The target was TusC, a sulfurtransferase complex subunit from a gammaproteobacterium. Its site combined helix, strand and loop, with nonpolar residues lying among polar and acidic ones.

Target sequence: MANQMQKDENQKILTFVSRTAPYGSNRPQLCLDAALAAAVFGQDVNLVFLGDGVLQLIKDQAPQAISSKPLSSTLETLDLYGIKNIYIDQDSMTKNHLLAEDLVLDGRPAGKEVLSELFENSSAVFNL

The binder was an antibody Fv, starting as: VH: EVQLVQSGAEVKKPGSSVKVSCKASGYTFSDSLISWVRQAPGQGLEWMGVIRPSKDRTNYAQKFQGRVTITADESTSTAYMELSSLRSEDTAVYYCARADLSYYYVLDYWGQGTLVTVSS VL: NFMLTQPHSVSESPGKTVTISCTRSSGRILANYVQWYQQRPGSAPTTVIYENSKRPSGVPDRFSGSIDSSSNSASLTISGLKTEDEADYYCQSNENLSTKFVFGGGTKLTVL

The two are predicted to dock like this:
């Protein structure tokens, strides 16, 4: 019973995909807010940065990176808010010439196979 | 055509330093990384470190931290690797290798190698 | 930090198929792309597989790469083995999204 510490309580795995550049919309913040709300309510949350979404992660000291200070601050504290499963699309990083040292957070790399596995194992995927 | 041409073989005494050059041509030097990889006789490939010339940023393998210095001169499209406090176990062929920033995890072009022999 | 472990040597006859394994010691093999390099004696390495299974232009399709998540390993498979395939083969991966490279210990392929 509880002696094997079975975590299978049928808890949903919710995956939030952030695809938008940090400029010209509040979609990046809305995605973050949705993911944080799900994490606060005890759901297992995956946060995935894909496409232009990887541009949200560039450090404030980068000359071309002009992002909202609230967005940048929120990204740096995701672990404190309970979001520990952060994935960064490796192909999107290489396309934008970004390396781990350029980012404000330390996420897990995600190639095509990792992304496929992640989406298959998710109860729901939100593209925001 | 992409080429990496390294400086010639060197014979060094223990305790000295060696500086190997790697001249790149056939591409935009600032669009790439240059890694240094060595291979002792009869042994495998060992990554030493990398430079991103456009940002003058380096990353070194822990084993070589404090002994290796990697630099680049964009005006001559040349990378350098300097290894100090040489020991006999530093005898190896030293390669430079390029990674395009779009595929930074692949060493797609390699220099011909530079034999460094450390003997007393 | 992780290591990539390869068999020290493999041998096989011309025309046959050989598979060289590359096992990752910690973390998942899928976390980072795996490359394979061929090194003939006296020469610099050349890429034969990148991104787990892709071939650079000019590499014959008898070279293939694959990933096995259950054994936490990558494999290089060479079918229709030729005497010119005799070489050392290295797998390579990276730590996270960094520029730090990790090489396997290398496998000497003998074609007899």
């Amino acid at each position: 019973m509880a002696n094997q510490m079975q975590k299978d309580e049928n808890q949903k795995i919710l995956t939030f995909v952030s695809r938008t550049a940090p400029y010209g919309s509040n979609r990046p913040q809305l995605c973050l807010d949705a993911a944080l709300a799900a994490a606060v309510f005890g759901q297992d949350v995956n946060l995935v940065f894909l496409g232009d979404g990887v541009l949200q992660l560039i450090k404030d000291q980068a000359p071309q990176a002009i992002s909202s200070k609230p967005l940048s601050s929120t990204l740096e504290t995701l672990d404190l808010y309970g979001i520990k499963n952060i994935y960064i699309d490796q192909d999107s990083m290489t396309k934008n010439h970004l390396l781990a040292e350029d980012l404000v957070l330390d996420g897990r790399p995600a190639g095509k196979e990792v992304l496929s596995e992640l989406f298959e194992n998710s109860s729901a995927v939100f593209n925001l | 055509e992409v080429q990496l041409v390294q400086s010639g073989a060197e014979v060094k005494k223990p305790g000295s330093s060696v500086k190997v050059s790697c001249k790149a041509s056939g591409y935009t030097f600032s669009d790439s990384l240059i890694s240094w990889v060595r291979q002792a006789p009869g042994q495998g490939l060992e990554w030493m470190g990398v430079i991103r010339p456009s940002k003058d940023r380096t990353n070194y393998a822990q084993k070589f931290q404090g002994r290796v210095t990697i630099t680049a001169d964009e005006s001559t499209s040349t990378a350098y690797m300097e290894l100090s406090s040489l020991r006999s176990e530093d005898t190896a062929v030293y390669y430079c290798a390029r990674a395009d920033l779009s595929y930074y995890y692949v060493l797609d072009y390699w220099g011909q190698g530079t034999l460094v022999t450390v003997s007393s | 930090n992780f290591m990539l472990t390869q068999p020290h040597s493999v041998s096989e006859s011309p025309g046959k198929t050989v598979t060289i394994s590359c096992t990752r010691s910690s973390g998942r093999i899928l976390a980072n792309y795996v490359q394979w390099y061929q090194q003939r004696p006296g020469s610099a390495p050349t890429t034969v597989i990148y991104e787990n299974s892709k071939r650079p232009s000019g590499v014959p399709d008898r070279f293939s790469g694959s990933i096995d998540s259950s054994s936490n390993s990558a494999s290089l498979t060479i079918s229709g083995l030729k005497t010119e395939d005799e070489a050392d083969y290295y797998c390579q991966s990276n730590e996270n999204l960094s520029t730090k490279f990790v090489f396997g210990g290398g496998t000497k392929l003998t074609v007899l």

Numbering runs sequentially along each chain rather than by an antibody scheme. All structures and outcomes were predicted by computation and judged at the interface; none was measured.

## Step 1

Heavy-chain Ser102 to Ala was checked in silico with light-chain Leu30 to Gly, Tyr33 to Thr and Asn96 to Leu; the set looked like a large downgrade from the start. The serine had hydrogen-bonded to target Thr94 and His97, the tyrosine to target Asp91, and the leucine had rested against target Glu113. Trimming them plausibly removed too much support, but no reliable pose emerged to confirm this.

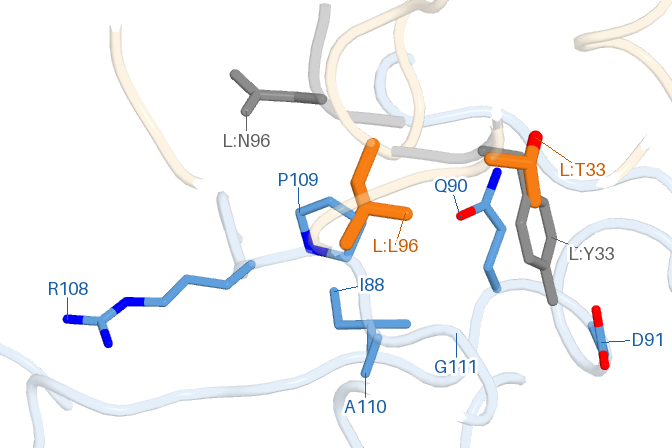
Light-chain Tyr33 to Thr and Asn96 to Leu, laid onto the earlier pose near target Gln90, Asp91 and Pro109, with old side chains gray, new ones orange and target residues blue. These views use one predicted model apiece and draw its polar contacts as dashes; the text follows the consensus of the predictions, so the two can differ.

## Step 2

Heavy-chain Ser102 to His, Tyr103 to Ser and Tyr105 to His, with light-chain Leu97 to Phe, gave a binder predicted to be far poorer than the running best. Heavy-chain Tyr105 had lain against target Gln90 and Thr94, and the leucine against target Ile88, Ala100 and Pro109. The variant could not be placed with confidence, and no single swap could be blamed.

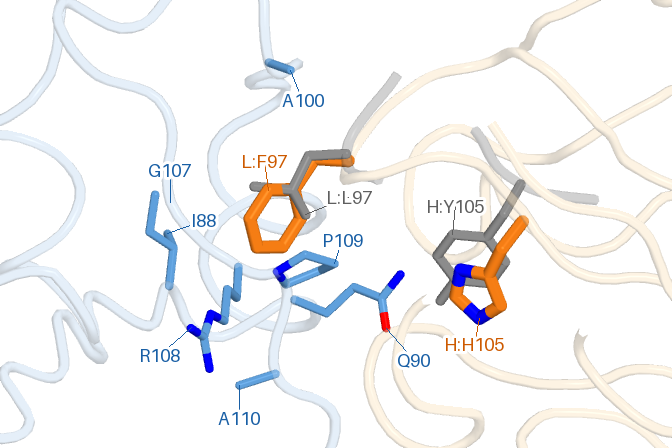
Light-chain Leu97 to Phe and heavy-chain Tyr105 to His, near target Ile88, Gln90 and Pro109.

## Step 3

The form with heavy-chain Ser102 to Phe and light-chain Asn32 to Leu performed far worse than the running best in prediction. The asparagine had only grazed the target, whereas the serine had hydrogen-bonded to it. A bulky ring without a hydroxyl may have suited that polar spot badly, though the new geometry remained uncertain.

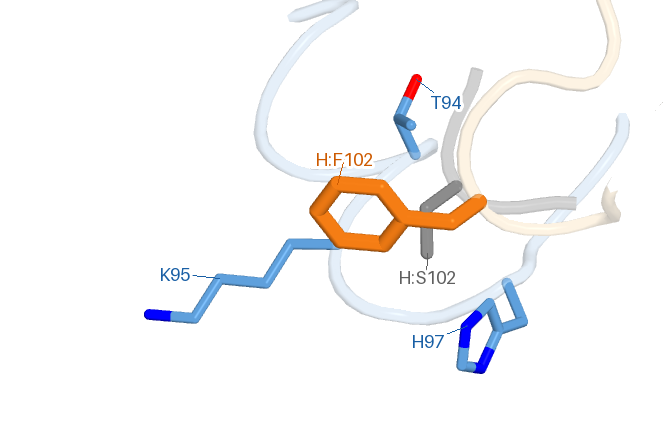
Heavy-chain Ser102 to Phe, near target Thr94, Lys95 and His97.

## Step 4

When heavy-chain Tyr104 to Phe and light-chain Thr99 to Leu were modeled, the complex was greatly destabilized. Both original residues had touched target Leu99, and the tyrosine also met target Thr94. Each swap removed a hydroxyl, but the old contacts did not explain so large a loss, and no dependable new pose was found.

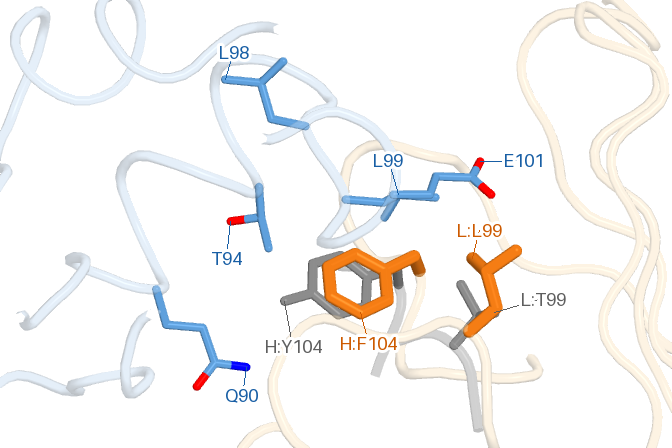
Heavy-chain Tyr104 to Phe and light-chain Thr99 to Leu, near target Gln90, Thr94 and Leu99.

## Step 5

Heavy-chain Tyr104 to Gln and Tyr105 to Thr were predicted to weaken binding sharply. These CDR-H3 rings had together covered target Gln90, Thr94 and Leu99. Smaller polar side chains probably could not replace their broad surfaces. The variant found no clear placement, and the start remained the running best.

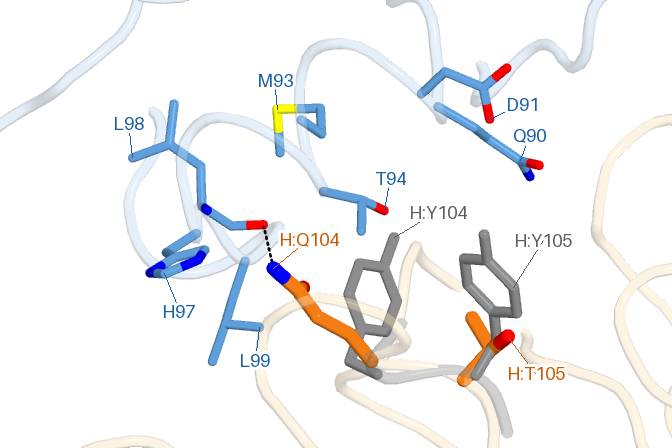
Heavy-chain Tyr104 to Gln and Tyr105 to Thr, near target Gln90, Thr94 and Leu99.

## Step 6

Checked in silico, heavy-chain Tyr103 to Phe with light-chain Leu97 to Phe looked like a large upgrade. The new CDR-L3 ring kept the leucine's contacts, including the backbone hydrogen bond with target Ala100, and also reached target Gln90, Met93 and Arg108. Heavy-chain Phe103 made no lasting contact, so fuller coverage of this largely nonpolar patch was the likelier cause. The same ring in step 2 had presumably been outweighed by its companions. Both swaps were carried forward.

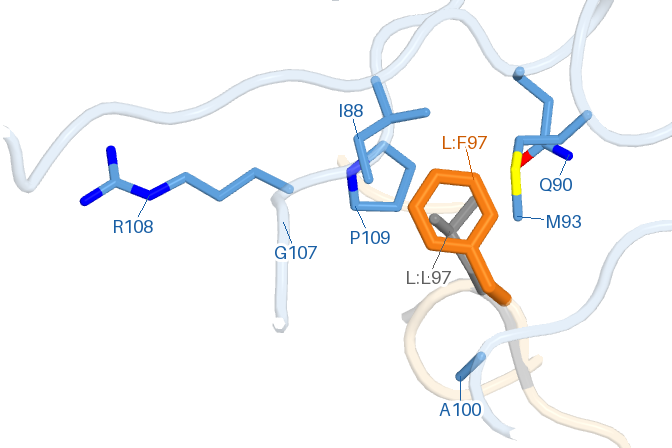
Light-chain Leu97 to Phe, near target Ile88, Met93, Ala100 and Pro109.

## Step 7

Heavy-chain Pro53 to Leu and Leu101 to Phe, with light-chain Tyr33 to His and Lys100 to His, gave a binder expected to be better than the running best. Heavy-chain Phe101 kept the contact with target His97 and added a backbone hydrogen bond to it, while light-chain His33 gained a hydrogen bond to target Gln90. The other swapped positions had no persistent contacts.

Nearby, heavy-chain Tyr104 traded target Gln90 and Thr94 for His97, and heavy-chain Ser102 lost its bond to that histidine. The gain may have reflected this whole rearrangement. All four swaps were kept.

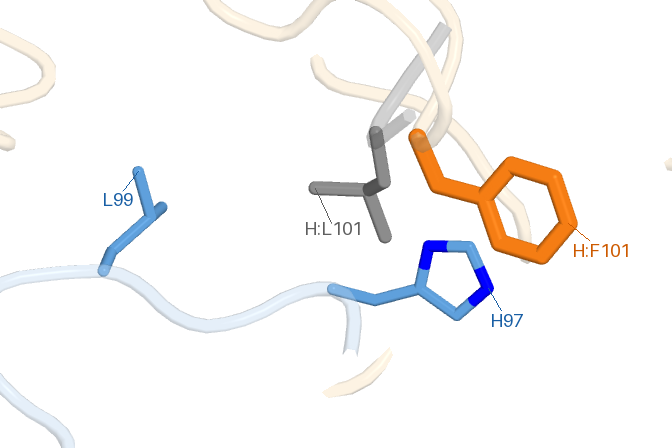
Heavy-chain Leu101 to Phe, near target His97 and Leu99.

## Step 8

The form with heavy-chain Thr58 to Ala and Phe101 to Leu, plus light-chain Ala31 to Gly and Asn96 to Gly, performed about on a par with the running best in prediction. Heavy-chain residue 101 lost its hydrogen bond to target His97, and light-chain Gly96 only brushed target Pro109. New polar links, including those from heavy-chain Arg57 and Asn59 to target Glu101, may have compensated. The swaps were not kept.

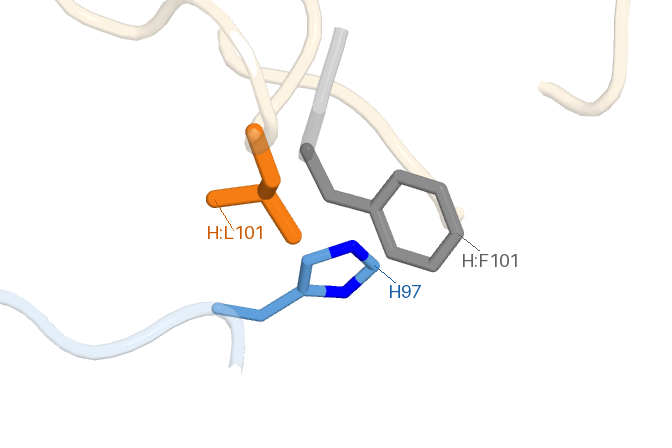
Heavy-chain Phe101 to Leu, beside target His97.

## Step 9

When heavy-chain Arg57 to Lys, Phe101 to Ile and Tyr104 to Phe were modeled with light-chain Phe97 to Gly, the complex was severely destabilized. Glycine removed the ring that had spanned target Ile88, Met93 and Pro109, and heavy-chain Phe104 lacked the hydroxyl that had probably bonded to target His97. Without a trustworthy pose, both losses remained plausible causes.

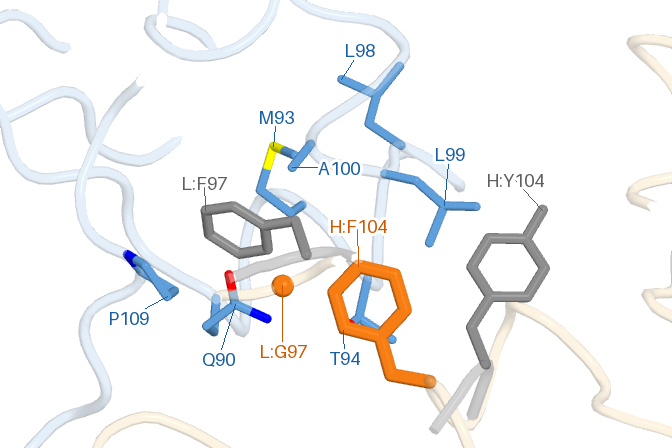
Light-chain Phe97 to Gly and heavy-chain Tyr104 to Phe, near target Met93, Leu99 and Pro109.

## Step 10

Heavy-chain Tyr104 to Phe and light-chain Phe97 to Gln were predicted to weaken binding greatly. The hydroxyl was again missing, and a flexible amide was probably a poor match for the nonpolar surface that the light-chain ring had covered. No convincing arrangement emerged.

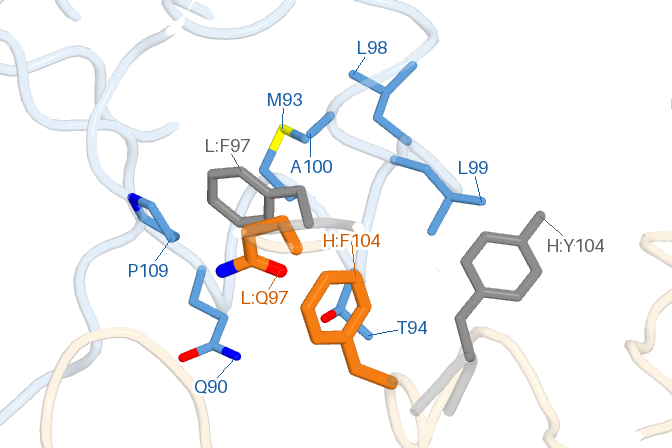
Light-chain Phe97 to Gln and heavy-chain Tyr104 to Phe, near target Gln90, Met93 and Leu99.

## Step 11

Light-chain Ala31 to Ile and His33 to Tyr, checked in silico, looked like an upgrade. In CDR-L1, alanine had scarcely reached the target, whereas the larger, branched isoleucine nestled against target Arg108, Pro109 and Val114. The tyrosine still touched target Gln90 but lacked the histidine's hydrogen bond. Elsewhere, heavy-chain Arg57 and Asn59 engaged target Glu101. Added nonpolar contact seemed the likeliest benefit, though it was not isolated. Both swaps entered the running best.

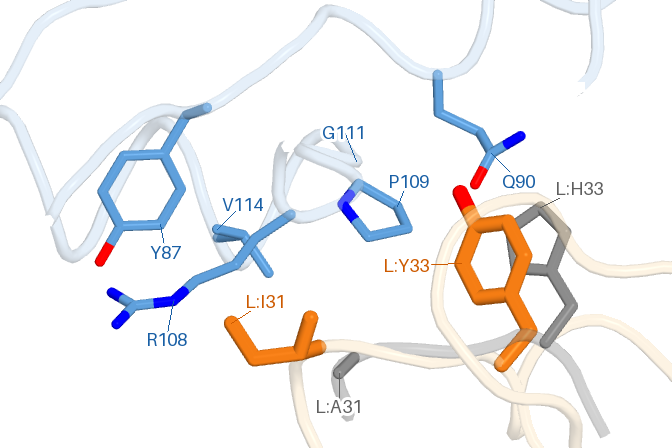
Light-chain Ala31 to Ile and His33 to Tyr, near target Gln90, Arg108, Pro109 and Val114.

## Step 12

Light-chain Ile31 to Ala and Phe97 to Leu gave a binder predicted to be much poorer than the running best. Alanine gave up the close fit against target Arg108, Pro109 and Val114. Leucine kept the backbone bond with target Ala100 but no longer reached target Leu99 or Arg108. Together, these reversals suggested that nonpolar bulk mattered here.

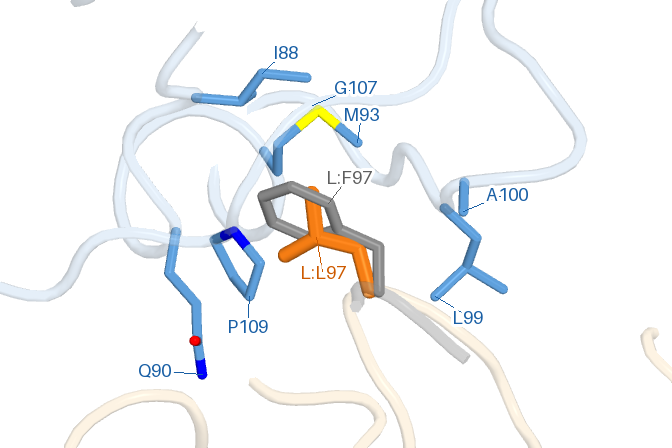
Light-chain Phe97 to Leu, near target Ile88, Met93, Leu99 and Ala100.

## Step 13

The form with heavy-chain Phe101 to Pro and light-chain Phe97 to Ser performed far worse than the running best in prediction. The heavy-chain ring had leaned on target His97 and Leu99, and the light-chain ring on the patch around target Met93. Both surfaces were removed, and proline may also have distorted CDR-H3, though the pose was unresolved.

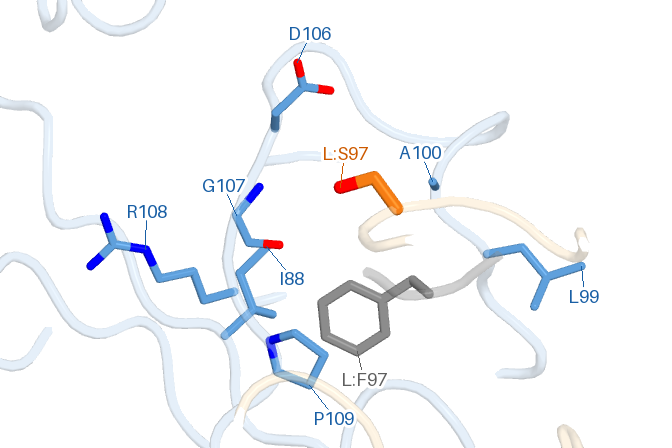
Light-chain Phe97 to Ser, laid onto the earlier pose near target Ile88, Ala100 and Pro109.

## Step 14

When light-chain Tyr33 to Asn and Phe97 to Ile were modeled, the complex was strongly destabilized. The tyrosine had rested on target Gln90, which the phenylalanine also touched. Isoleucine, though nonpolar, may have lacked the ring's reach and flat shape, but the paired swap and an unreliable pose left that open.

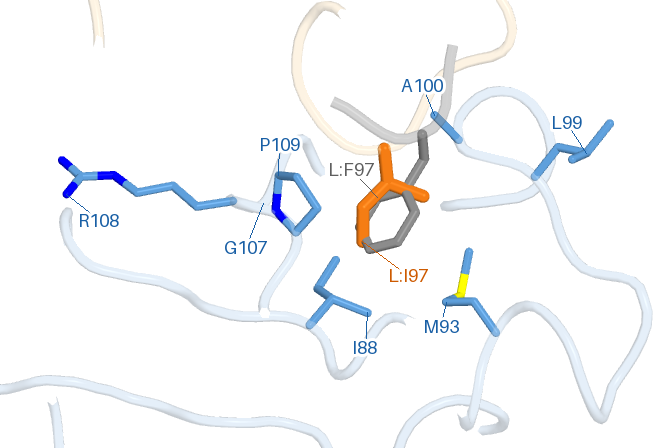
Light-chain Phe97 to Ile, near target Ile88, Met93 and Pro109.

## Step 15

Heavy-chain Phe101 to Leu and Tyr105 to Thr, with light-chain Asn96 to Ser and Phe97 to Leu, were predicted to weaken binding substantially. Both leucines fell short of target Leu99, and the serine only skimmed target Gly107 and Pro109. Hydrogen bonds gained elsewhere, to target His97 and Asp91, apparently could not offset the thinner packing and the bonds lost to target Gln90 and Glu101.

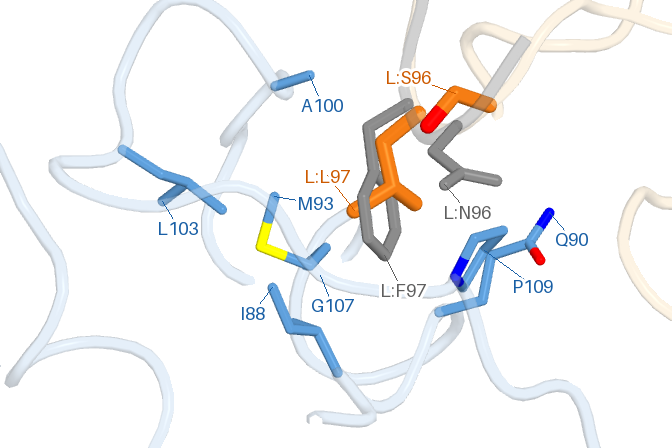
Light-chain Phe97 to Leu and Asn96 to Ser, near target Met93, Gly107 and Pro109.

## What the predictions favored

The best design overall came from step 11 and was predicted to bind far better than the start. It carried heavy-chain Leu53, Phe101 and Phe103, and light-chain Ile31, Phe97 and His100.

Final sequence: VH: EVQLVQSGAEVKKPGSSVKVSCKASGYTFSDSLISWVRQAPGQGLEWMGVIRLSKDRTNYAQKFQGRVTITADESTSTAYMELSSLRSEDTAVYYCARADFSFYYVLDYWGQGTLVTVSS VL: NFMLTQPHSVSESPGKTVTISCTRSSGRILINYVQWYQQRPGSAPTTVIYENSKRPSGVPDRFSGSIDSSSNSASLTISGLKTEDEADYYCQSNENFSTHFVFGGGTKLTVL

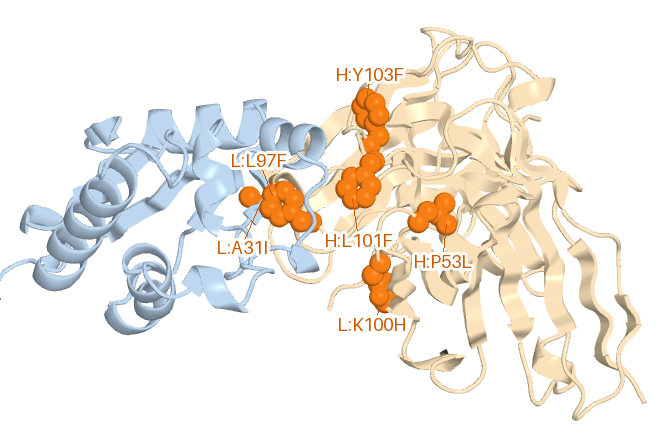
The final complex, with the target pale blue, the binder pale orange and side chains differing from the start as orange spheres.

The predictions favored an aromatic ring at light-chain 97, spread over target Ile88, Met93, Leu99 and Pro109, with its backbone bonded to target Ala100. Beside it, they favored a branched nonpolar residue at light-chain 31, reaching target Val114, and Tyr or His at light-chain 33, against target Gln90. Phe suited heavy-chain 101, although Leu was tolerated in one combination. Positive charges met the site's acids: heavy-chain Arg52 and Arg57 at the target's Glu101 and Asp102 patch, and light-chain Arg28 at target Glu117.

The predictions disfavored shrinking light-chain Phe97 or replacing heavy-chain Ser102, Tyr104 or Tyr105, even with Phe at 104. Because swaps always came in groups, these preferences remained inferences from recurring patterns.